# Nanobody binding to the bacterial SynChlorMet cassette protein ScmD

Target sequence: MNRTDRPIANPIVVLREEFDDWAVLFNPDTAAAVGINPVGVAIWKRMDGKRSLKEIVLEIKTSFEDAPEAALEEITAFVDKLAEHGYVGYELKDDTDHRTI

Starting nanobody, numbered sequentially along the chain: QVQLVESGGGLVQPGGSLRLSCAASGFSFKWYTMNWVRQPPGKGLEWVSGISPGGRRTVYADSVEGRFTIIRDNDKKMVYLQMTSLKTEDTAVYYCAKDKGFGAVTKGGDFDHEGQGTQVTVSS

The predicted pose of the binder on its target:
Amino acid sequence: MNRTDRPIANPIVVLREEFDDWAVLFNPDTAAAVGINPVGVAIWKRMDGKRSLKEIVLEIKTSFEDAPEAALEEITAFVDKLAEHGYVGYELKDDTDHRTI
Amino acid sequence: QVQLVESGGGLVQPGGSLRLSCAASGFSFKWYTMNWVRQPPGKGLEWVSGISPGGRRTVYADSVEGRFTIIRDNDKKMVYLQMTSLKTEDTAVYYCAKDKGFGAVTKGGDFDHEGQGTQVTVSS
């Protein structure tokens, strides 16, 4: 099963950032919430349907110095987890197809 | 390559105190929640405590709340566990662990690495 290269944050989900290394993604339709850290926030803000996952990873690596190879795998797993729980859309296919949630 | 080196364990009497240290290298230390986990003799891993990337949010297992304090120093890439009021039940090998994800720090953690560990023995 192919995964989209261009994740898009579900537009109904609300991001609320707090000052203590904490932010919340909240779905008002389901009342579901998940907490994320500052790196998670940076990833979330780049999921605009215009960046591939590969491009997002590259931008995060350059913005947060000392990014090891394991960061690619961990960023990918983070996005996949959000997609499983409806925070991210991913039914886009290769090249020319664009699909959103 | 992720490397985590624990130290500071030893033999201590019940009611005593120890401070464990963890030196981290090979990853962007300040990106990740860090955890302490422990393995009591003959048992599986038990999560002990976690600390957010900036150090502003800490969580503890119920069994250690009020007795243990987790601290991090991002400049030195160090994590510490200050243990007080130690009990025989705290006897274990203690491991420092990097969290796998970018979620907020929560009880139980989600981790994929551990060092060699440091032995803590609480005995009369």
């Amino acid at each position: 099963m192919n995964r989209t290269d261009r994740p898009i944050a579900n537009p109904i989900v609300v991001l609320r950032e707090e000052f203590d290394d904490w932010a919340v993604l909240f779905n008002p339709d389901t009342a579901a919430a998940v907490g994320i850290n500052p790196v998670g926030v940076a990833i979330w803000k780049r999921m605009d349907g215009k960046r591939s996952l590969k491009e997002i990873v590259l931008e995060i690596k350059t913005s947060f110095e000392d990014a090891p190879e394991a960061a690619l795998e961990e960023i990918t797993a983070f996005v996949d987890k959000l997609a499983e729980h409806g925070y991210v859309g991913y039914e886009l296919k290769d090249d020319t197809d664009h699909r959103t949630i | 390559q992720v490397q985590l080196v624990e130290s500071g364990g030893g033999l201590v009497q019940p009611g005593g105190s120890l401070r464990l240290s963890c030196a981290a290298s090979g990853f962007s230390f300040k990106w990740y929640t860090m955890n302490w986990v422990r393995q009591p003799p003959g048992k599986g891993l038990e999560w002990v405590s976690g600390i957010s990337p900036g150090g502003r949010r800490t969580v503890y297992a119920d069994s250690v709340e009020g007795r243990f304090t987790i601290i991090r120093d991002n400049d030195k890439k160090m994590v510490y566990l200050q243990m007080t009021s130690l009990k025989t039940e705290d006897t274990a090998v203690y491991y420092c662990a990097k969290d796998k994800g970018f979620g907020a720090v929560t009880k139980g953690g989600d981790f994929d690495h551990e060092g060699q560990g440091t032995q803590v023995t609480v005995s009369s």

All structures and binding outcomes described here are computed predictions, not measurements.

## CDR3 beside the target strand

Step 1 makes G103K in the starting design, the first reference, and predicted affinity decreases. Binder Gly103 only grazes target Gly35, Ile36 and Asn37. The lysine variant cannot be placed reliably, so no contacts explain the loss, and it is dropped.

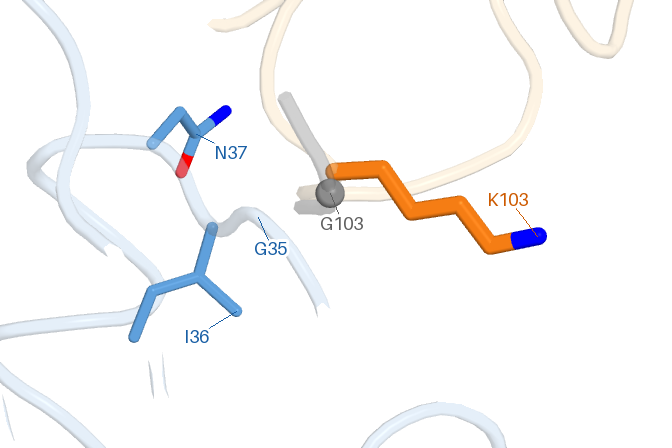
G103K beside target Gly35, Ile36 and Asn37, with the old residue gray, the new one orange and the target blue. Here and below, any dashes link polar atoms that lie close in one sampled model; the discussion ignores those that don't recur across predictions.

Step 2, G54K+G103R, leaves predicted affinity about the same, and the reference stands. Binder Lys54 rests against target Asp21 in place of a backbone hydrogen bond, while Arg103 makes as little contact as the glycine. Elsewhere, binder Lys30 gains a salt bridge to target Glu65. A positive charge at binder position 103 is therefore tolerated, at least in this pairing.

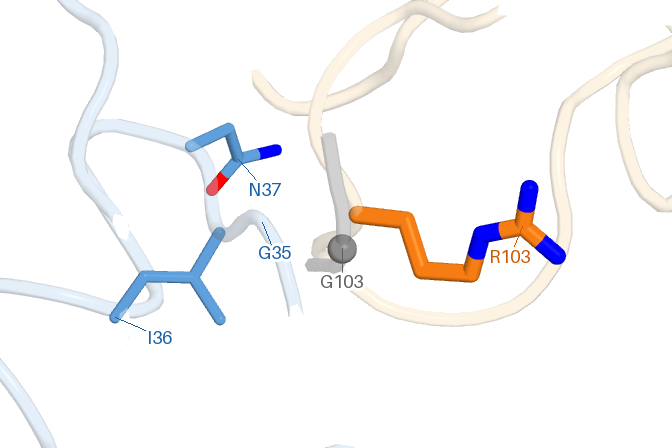
G103R beside target Gly35, Ile36 and Asn37.

## CDR1, the target's Asp66 loop and Glu74

Step 3 tries S28W+S52T, which is expected to hurt and is not kept. In the reference, binder Ser28 hydrogen-bonds to the backbone of target Glu65, Asp66 and Ala67, and binder Ser52 to target Asp21. The variant has no dependable pose. Crowding is plausible, but neither mutation can be singled out.

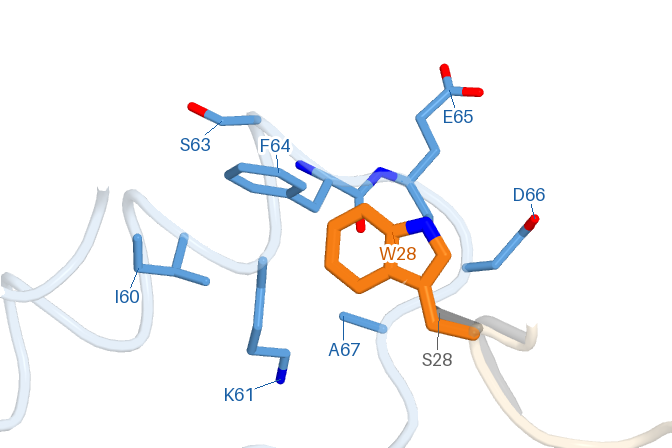
S28W laid onto the earlier pose, with target Ile60, Lys61 and Ser63 to Ala67.

With S28G in step 4, predicted affinity increases greatly, and this becomes the reference. Binder Gly28 gives up the serine's hydrogen bonds and just brushes target Asp66 and Pro68. Meanwhile, binder Lys30 pairs with target Glu65, and binder Pro53 meets target Pro38. Glycine's small size and flexible backbone may let the loop settle in a way that outweighs the lost bonds.

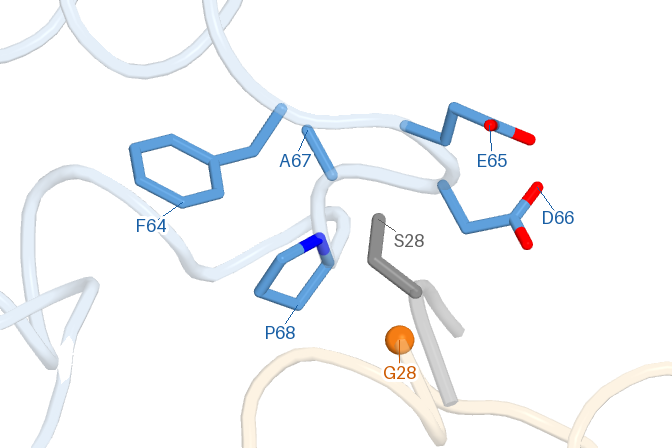
S28G beside the target loop from Phe64 to Pro68.

Step 5, Y32F, is expected to help and is carried forward. Removing the hydroxyl costs a hydrogen bond to target Glu74, but the ring still lies against that residue. Binder Lys98 recovers the salt bridge to Glu74 seen in the starting design, and the backbone of binder Phe29 bonds to target Asp66. The benefit may come through these neighbors.

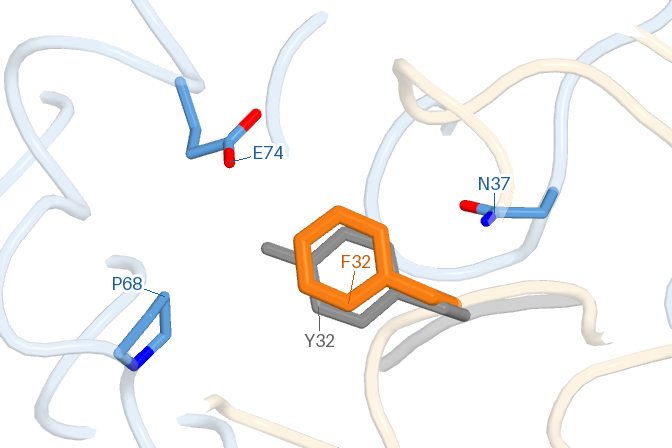
Y32F with target Asn37, Pro68 and Glu74.

## CDR2 and CDR3, from target Asp21 to Phe78

In step 6, S52M+A104V decreases predicted affinity and is set aside. Binder Met52 touches target Asp21, Trp22 and Asn37 but lacks the serine's hydrogen bond, and binder Arg56 stops packing against target Asp20 and Asp21. Binder Val104 retains alanine's contacts with target Trp22, Gly35 and Ile36. Methionine may suit this acidic loop poorly, although the valine could also contribute.

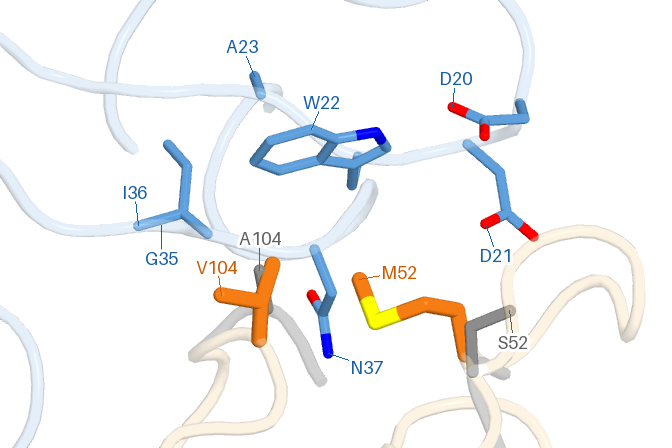
S52M+A104V with target Asp20 to Ala23 and Gly35 to Asn37.

Step 7 combines K30R+T33S+G103F, and predicted affinity increases, giving a new reference. Binder Phe103 reaches target Val34, Phe78, Lys81 and Leu82, a largely nonpolar patch that glycine leaves uncovered. Binder Arg30 keeps the salt bridge to target Glu65 but loses a backbone bond to Asp66. Binder Ser33, like the threonine, hardly meets target Asn37. Covering the patch is a likely source of the gain, but no variant isolates it.

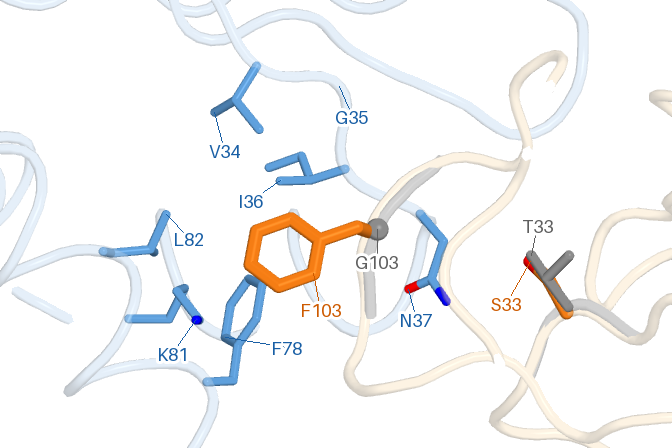
T33S+G103F with target Val34 to Asn37, Phe78, Lys81 and Leu82.

Step 8, G54S+G109A, is predicted to be roughly neutral and is not adopted. Binder Ser54 adds a side-chain hydrogen bond to target Asp21, but binder Gly55 loses its backbone bond there, and binder Arg56 loses its packing against that loop. These changes may cancel. Binder position 109 has no lasting target contact either way.

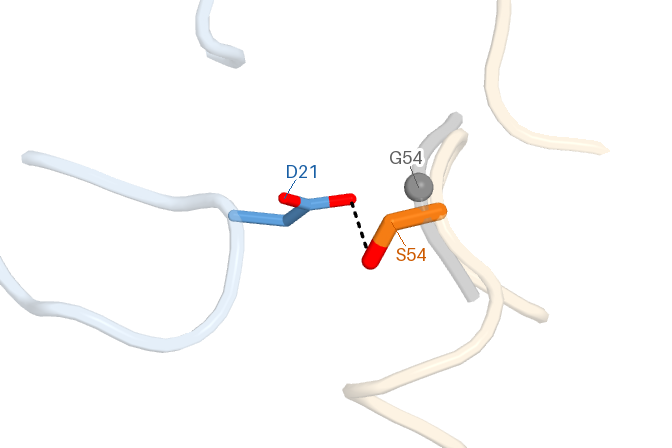
G54S beside target Asp21.

Step 9 introduces G28W+G55N+F102W. Predicted affinity decreases sharply, and the reference stays. There, binder Phe102 sits among target Val39, Ile43, Glu74, Ile75 and Phe78, with its backbone bonded to target Asn37. Tryptophan may be too large for this pocket, and replacing either glycine may strain a binder loop. With no reliable model of the complex, the cause remains open.

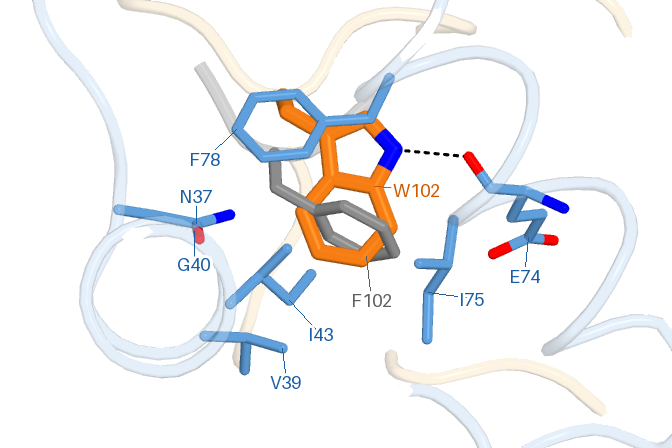
F102W with target Asn37, Val39, Gly40, Ile43, Glu74, Ile75 and Phe78.

## CDR1 between target Phe64 and Glu74

Step 10, G28S+F29I+W31S, is expected to hurt badly and is discarded. Binder Trp31 fills a site lined by target Val39, Ile60, Lys61, Phe64, Ala67, Pro68, Ala71 and Ile75, and hydrogen-bonds to the backbone of target Glu65. Serine makes only glancing contacts, and emptying this mostly hydrophobic site probably matters. The other mutations cannot be excluded: binder Ile29 loses a backbone bond to target Asp66, which binder Ser28 now leans against.

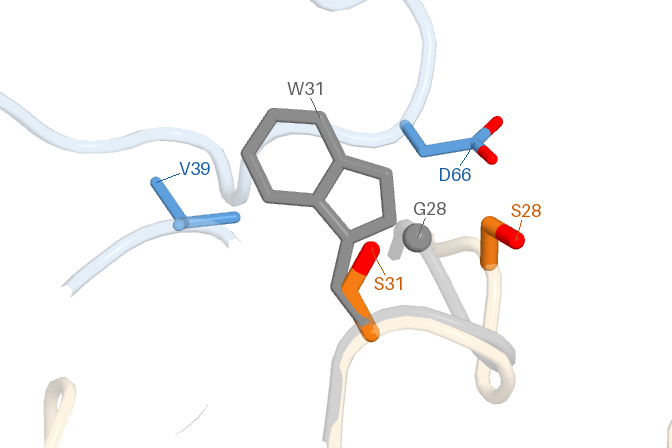
G28S+W31S with target Val39 and Asp66, the old binder laid onto the new pose.

For G28I+W31H+K98R in step 11, predicted affinity decreases, so the reference holds. Binder His31 keeps the backbone bond to target Asn37 and touches Pro38, Val39 and Phe64, covering less of the site than tryptophan. Binder Ile28 lies against target Phe64 and Asp66. Binder Arg98 preserves the salt bridge to target Glu74, but the one from binder Arg30 to target Glu65 disappears. The smaller ring at position 31 may account for part of the loss.

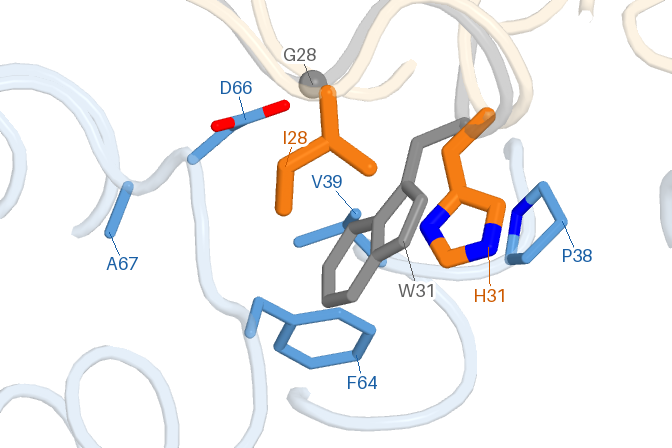
G28I+W31H with target Pro38, Val39, Phe64, Asp66 and Ala67, the old binder laid onto the new pose.

Step 12 makes the reversion F32Y, with little change in predicted affinity, and phenylalanine stays. Binder Tyr32 hydrogen-bonds to target Glu74, while binder Lys98 loses its salt bridge to the same residue, perhaps an even exchange. The advantage of phenylalanine in step 5 thus seems to depend on the surrounding sequence.

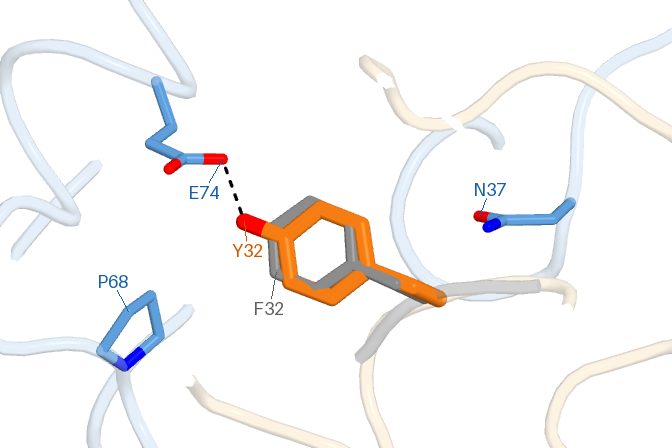
F32Y with target Asn37, Pro68 and Glu74.

## CDR2 against target Asp20, Asp21 and Trp22

Step 13, G54S+V105P, increases predicted affinity, and both mutations enter the reference. Binder Ser54 again adds a hydrogen bond to target Asp21 as binder Gly55 loses its own. Binder Trp31 gains contact with target Asp66, and binder Phe103 with target Ile36. Binder Pro105 has no persistent contact but may stiffen CDR3. The contrast with step 8 points toward the proline, although that step also carries G109A and V105P is not tested alone.

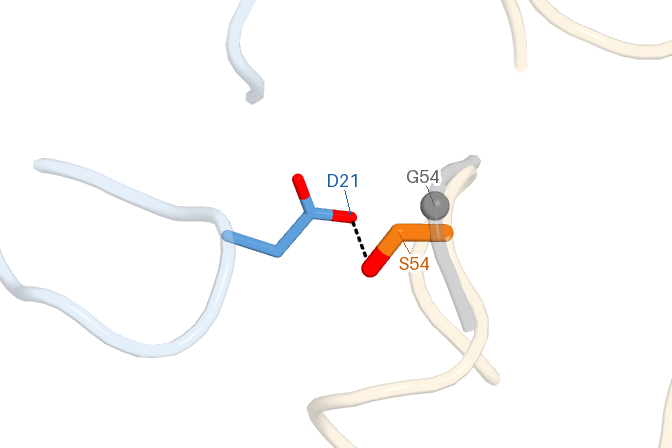
G54S next to target Asp21.

Step 14 tests P53T+R57T. Predicted affinity is essentially unchanged, and neither is retained. Binder Thr57 trades the salt bridge to target Asp20 for a hydrogen bond to Asp21 and still touches target Trp22. Binder Thr53 keeps contact with target Asn37 but not Pro38. This acidic loop appears to accept a neutral polar partner in place of a charged one.

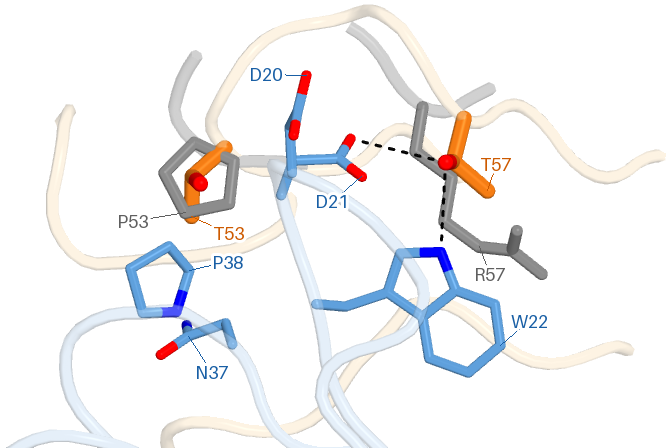
P53T+R57T with target Asp20, Asp21, Trp22, Asn37 and Pro38.

## The aromatic side chains of CDR1 and CDR3

In step 15, F32L decreases predicted affinity steeply and is rejected. Binder Leu32 no longer lies against target Glu74 and only skims Asn37. Salt bridges from binder Lys98 to target Glu74 and from binder Arg57 to target Asp20 also vanish. Since both phenylalanine and tyrosine are tolerated, the position seems to need a ring's shape and reach more than hydrophobicity alone.

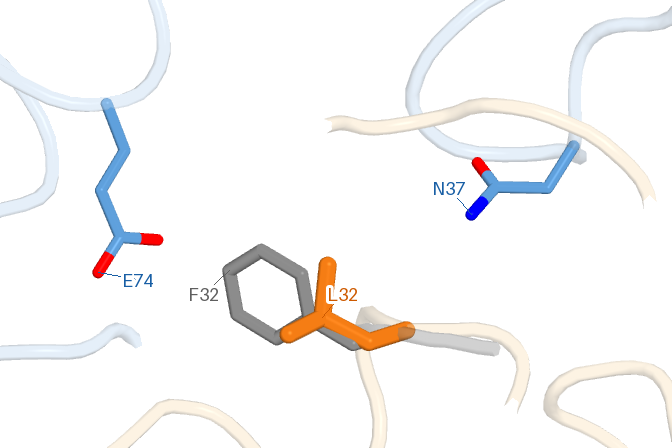
F32L with target Asn37 and Glu74.

Step 16, W31R+F103Q, is expected to hurt severely, leaving the reference in place. The mutations put a charged group where binder Trp31 meets target Val39, Ile60 and Phe64, and a polar one where binder Phe103 meets target Val34, Ile36 and Phe78. Both probably suit these nonpolar surfaces poorly, but no trustworthy pose emerges and their effects cannot be separated.

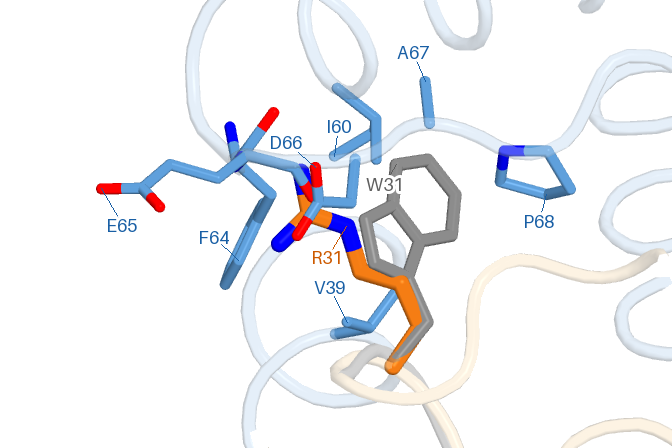
W31R laid onto the earlier pose, with target Val39, Ile60 and Phe64 to Pro68.

## The whole interface

The best design comes from step 13. It carries S28G+K30R+Y32F+T33S+G54S+G103F+V105P, and its predicted affinity is far above that of the starting nanobody.

Final sequence: QVQLVESGGGLVQPGGSLRLSCAASGFGFRWFSMNWVRQPPGKGLEWVSGISPSGRRTVYADSVEGRFTIIRDNDKKMVYLQMTSLKTEDTAVYYCAKDKGFFAPTKGGDFDHEGQGTQVTVSS

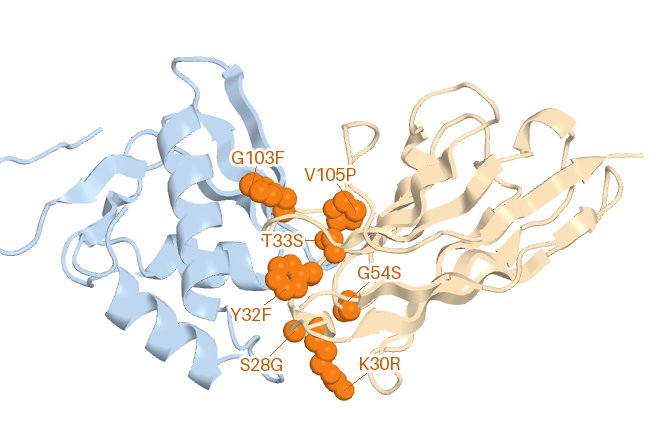
The final complex, with the target pale blue, the binder pale orange and side chains that differ from the start as orange spheres.

The predictions favor aromatic side chains on ScmD's nonpolar surfaces: binder Trp31 against target Val39, Ile60 and Phe64, binder Phe102 against target Ile43, Ile75 and Phe78, and binder Phe103 against target Val34 and Phe78. The backbones of binder Phe102 and Ala104 add hydrogen bonds to target Asn37 and Gly35. Nearby, the models prefer glycine at binder position 28 and an aromatic ring at 32, and favor Pro105 together with Ser54.

Around this core, the target's acidic residues take positive or hydrogen-bonding partners. Binder Arg30 meets target Glu65 and Asp66, binder Lys98 meets target Glu74, and binder Ser52, Ser54, Arg56 and Arg57 meet target Asp20 or Asp21, though some of these polar contacts look exchangeable.

The predictions argue against leucine at binder position 32 and lysine at 103. On the less certain evidence of combined mutations, they also disfavor replacing Trp31 with a smaller or charged residue, adding bulk at 28, 52 or 102, and introducing Asn55 or Gln103.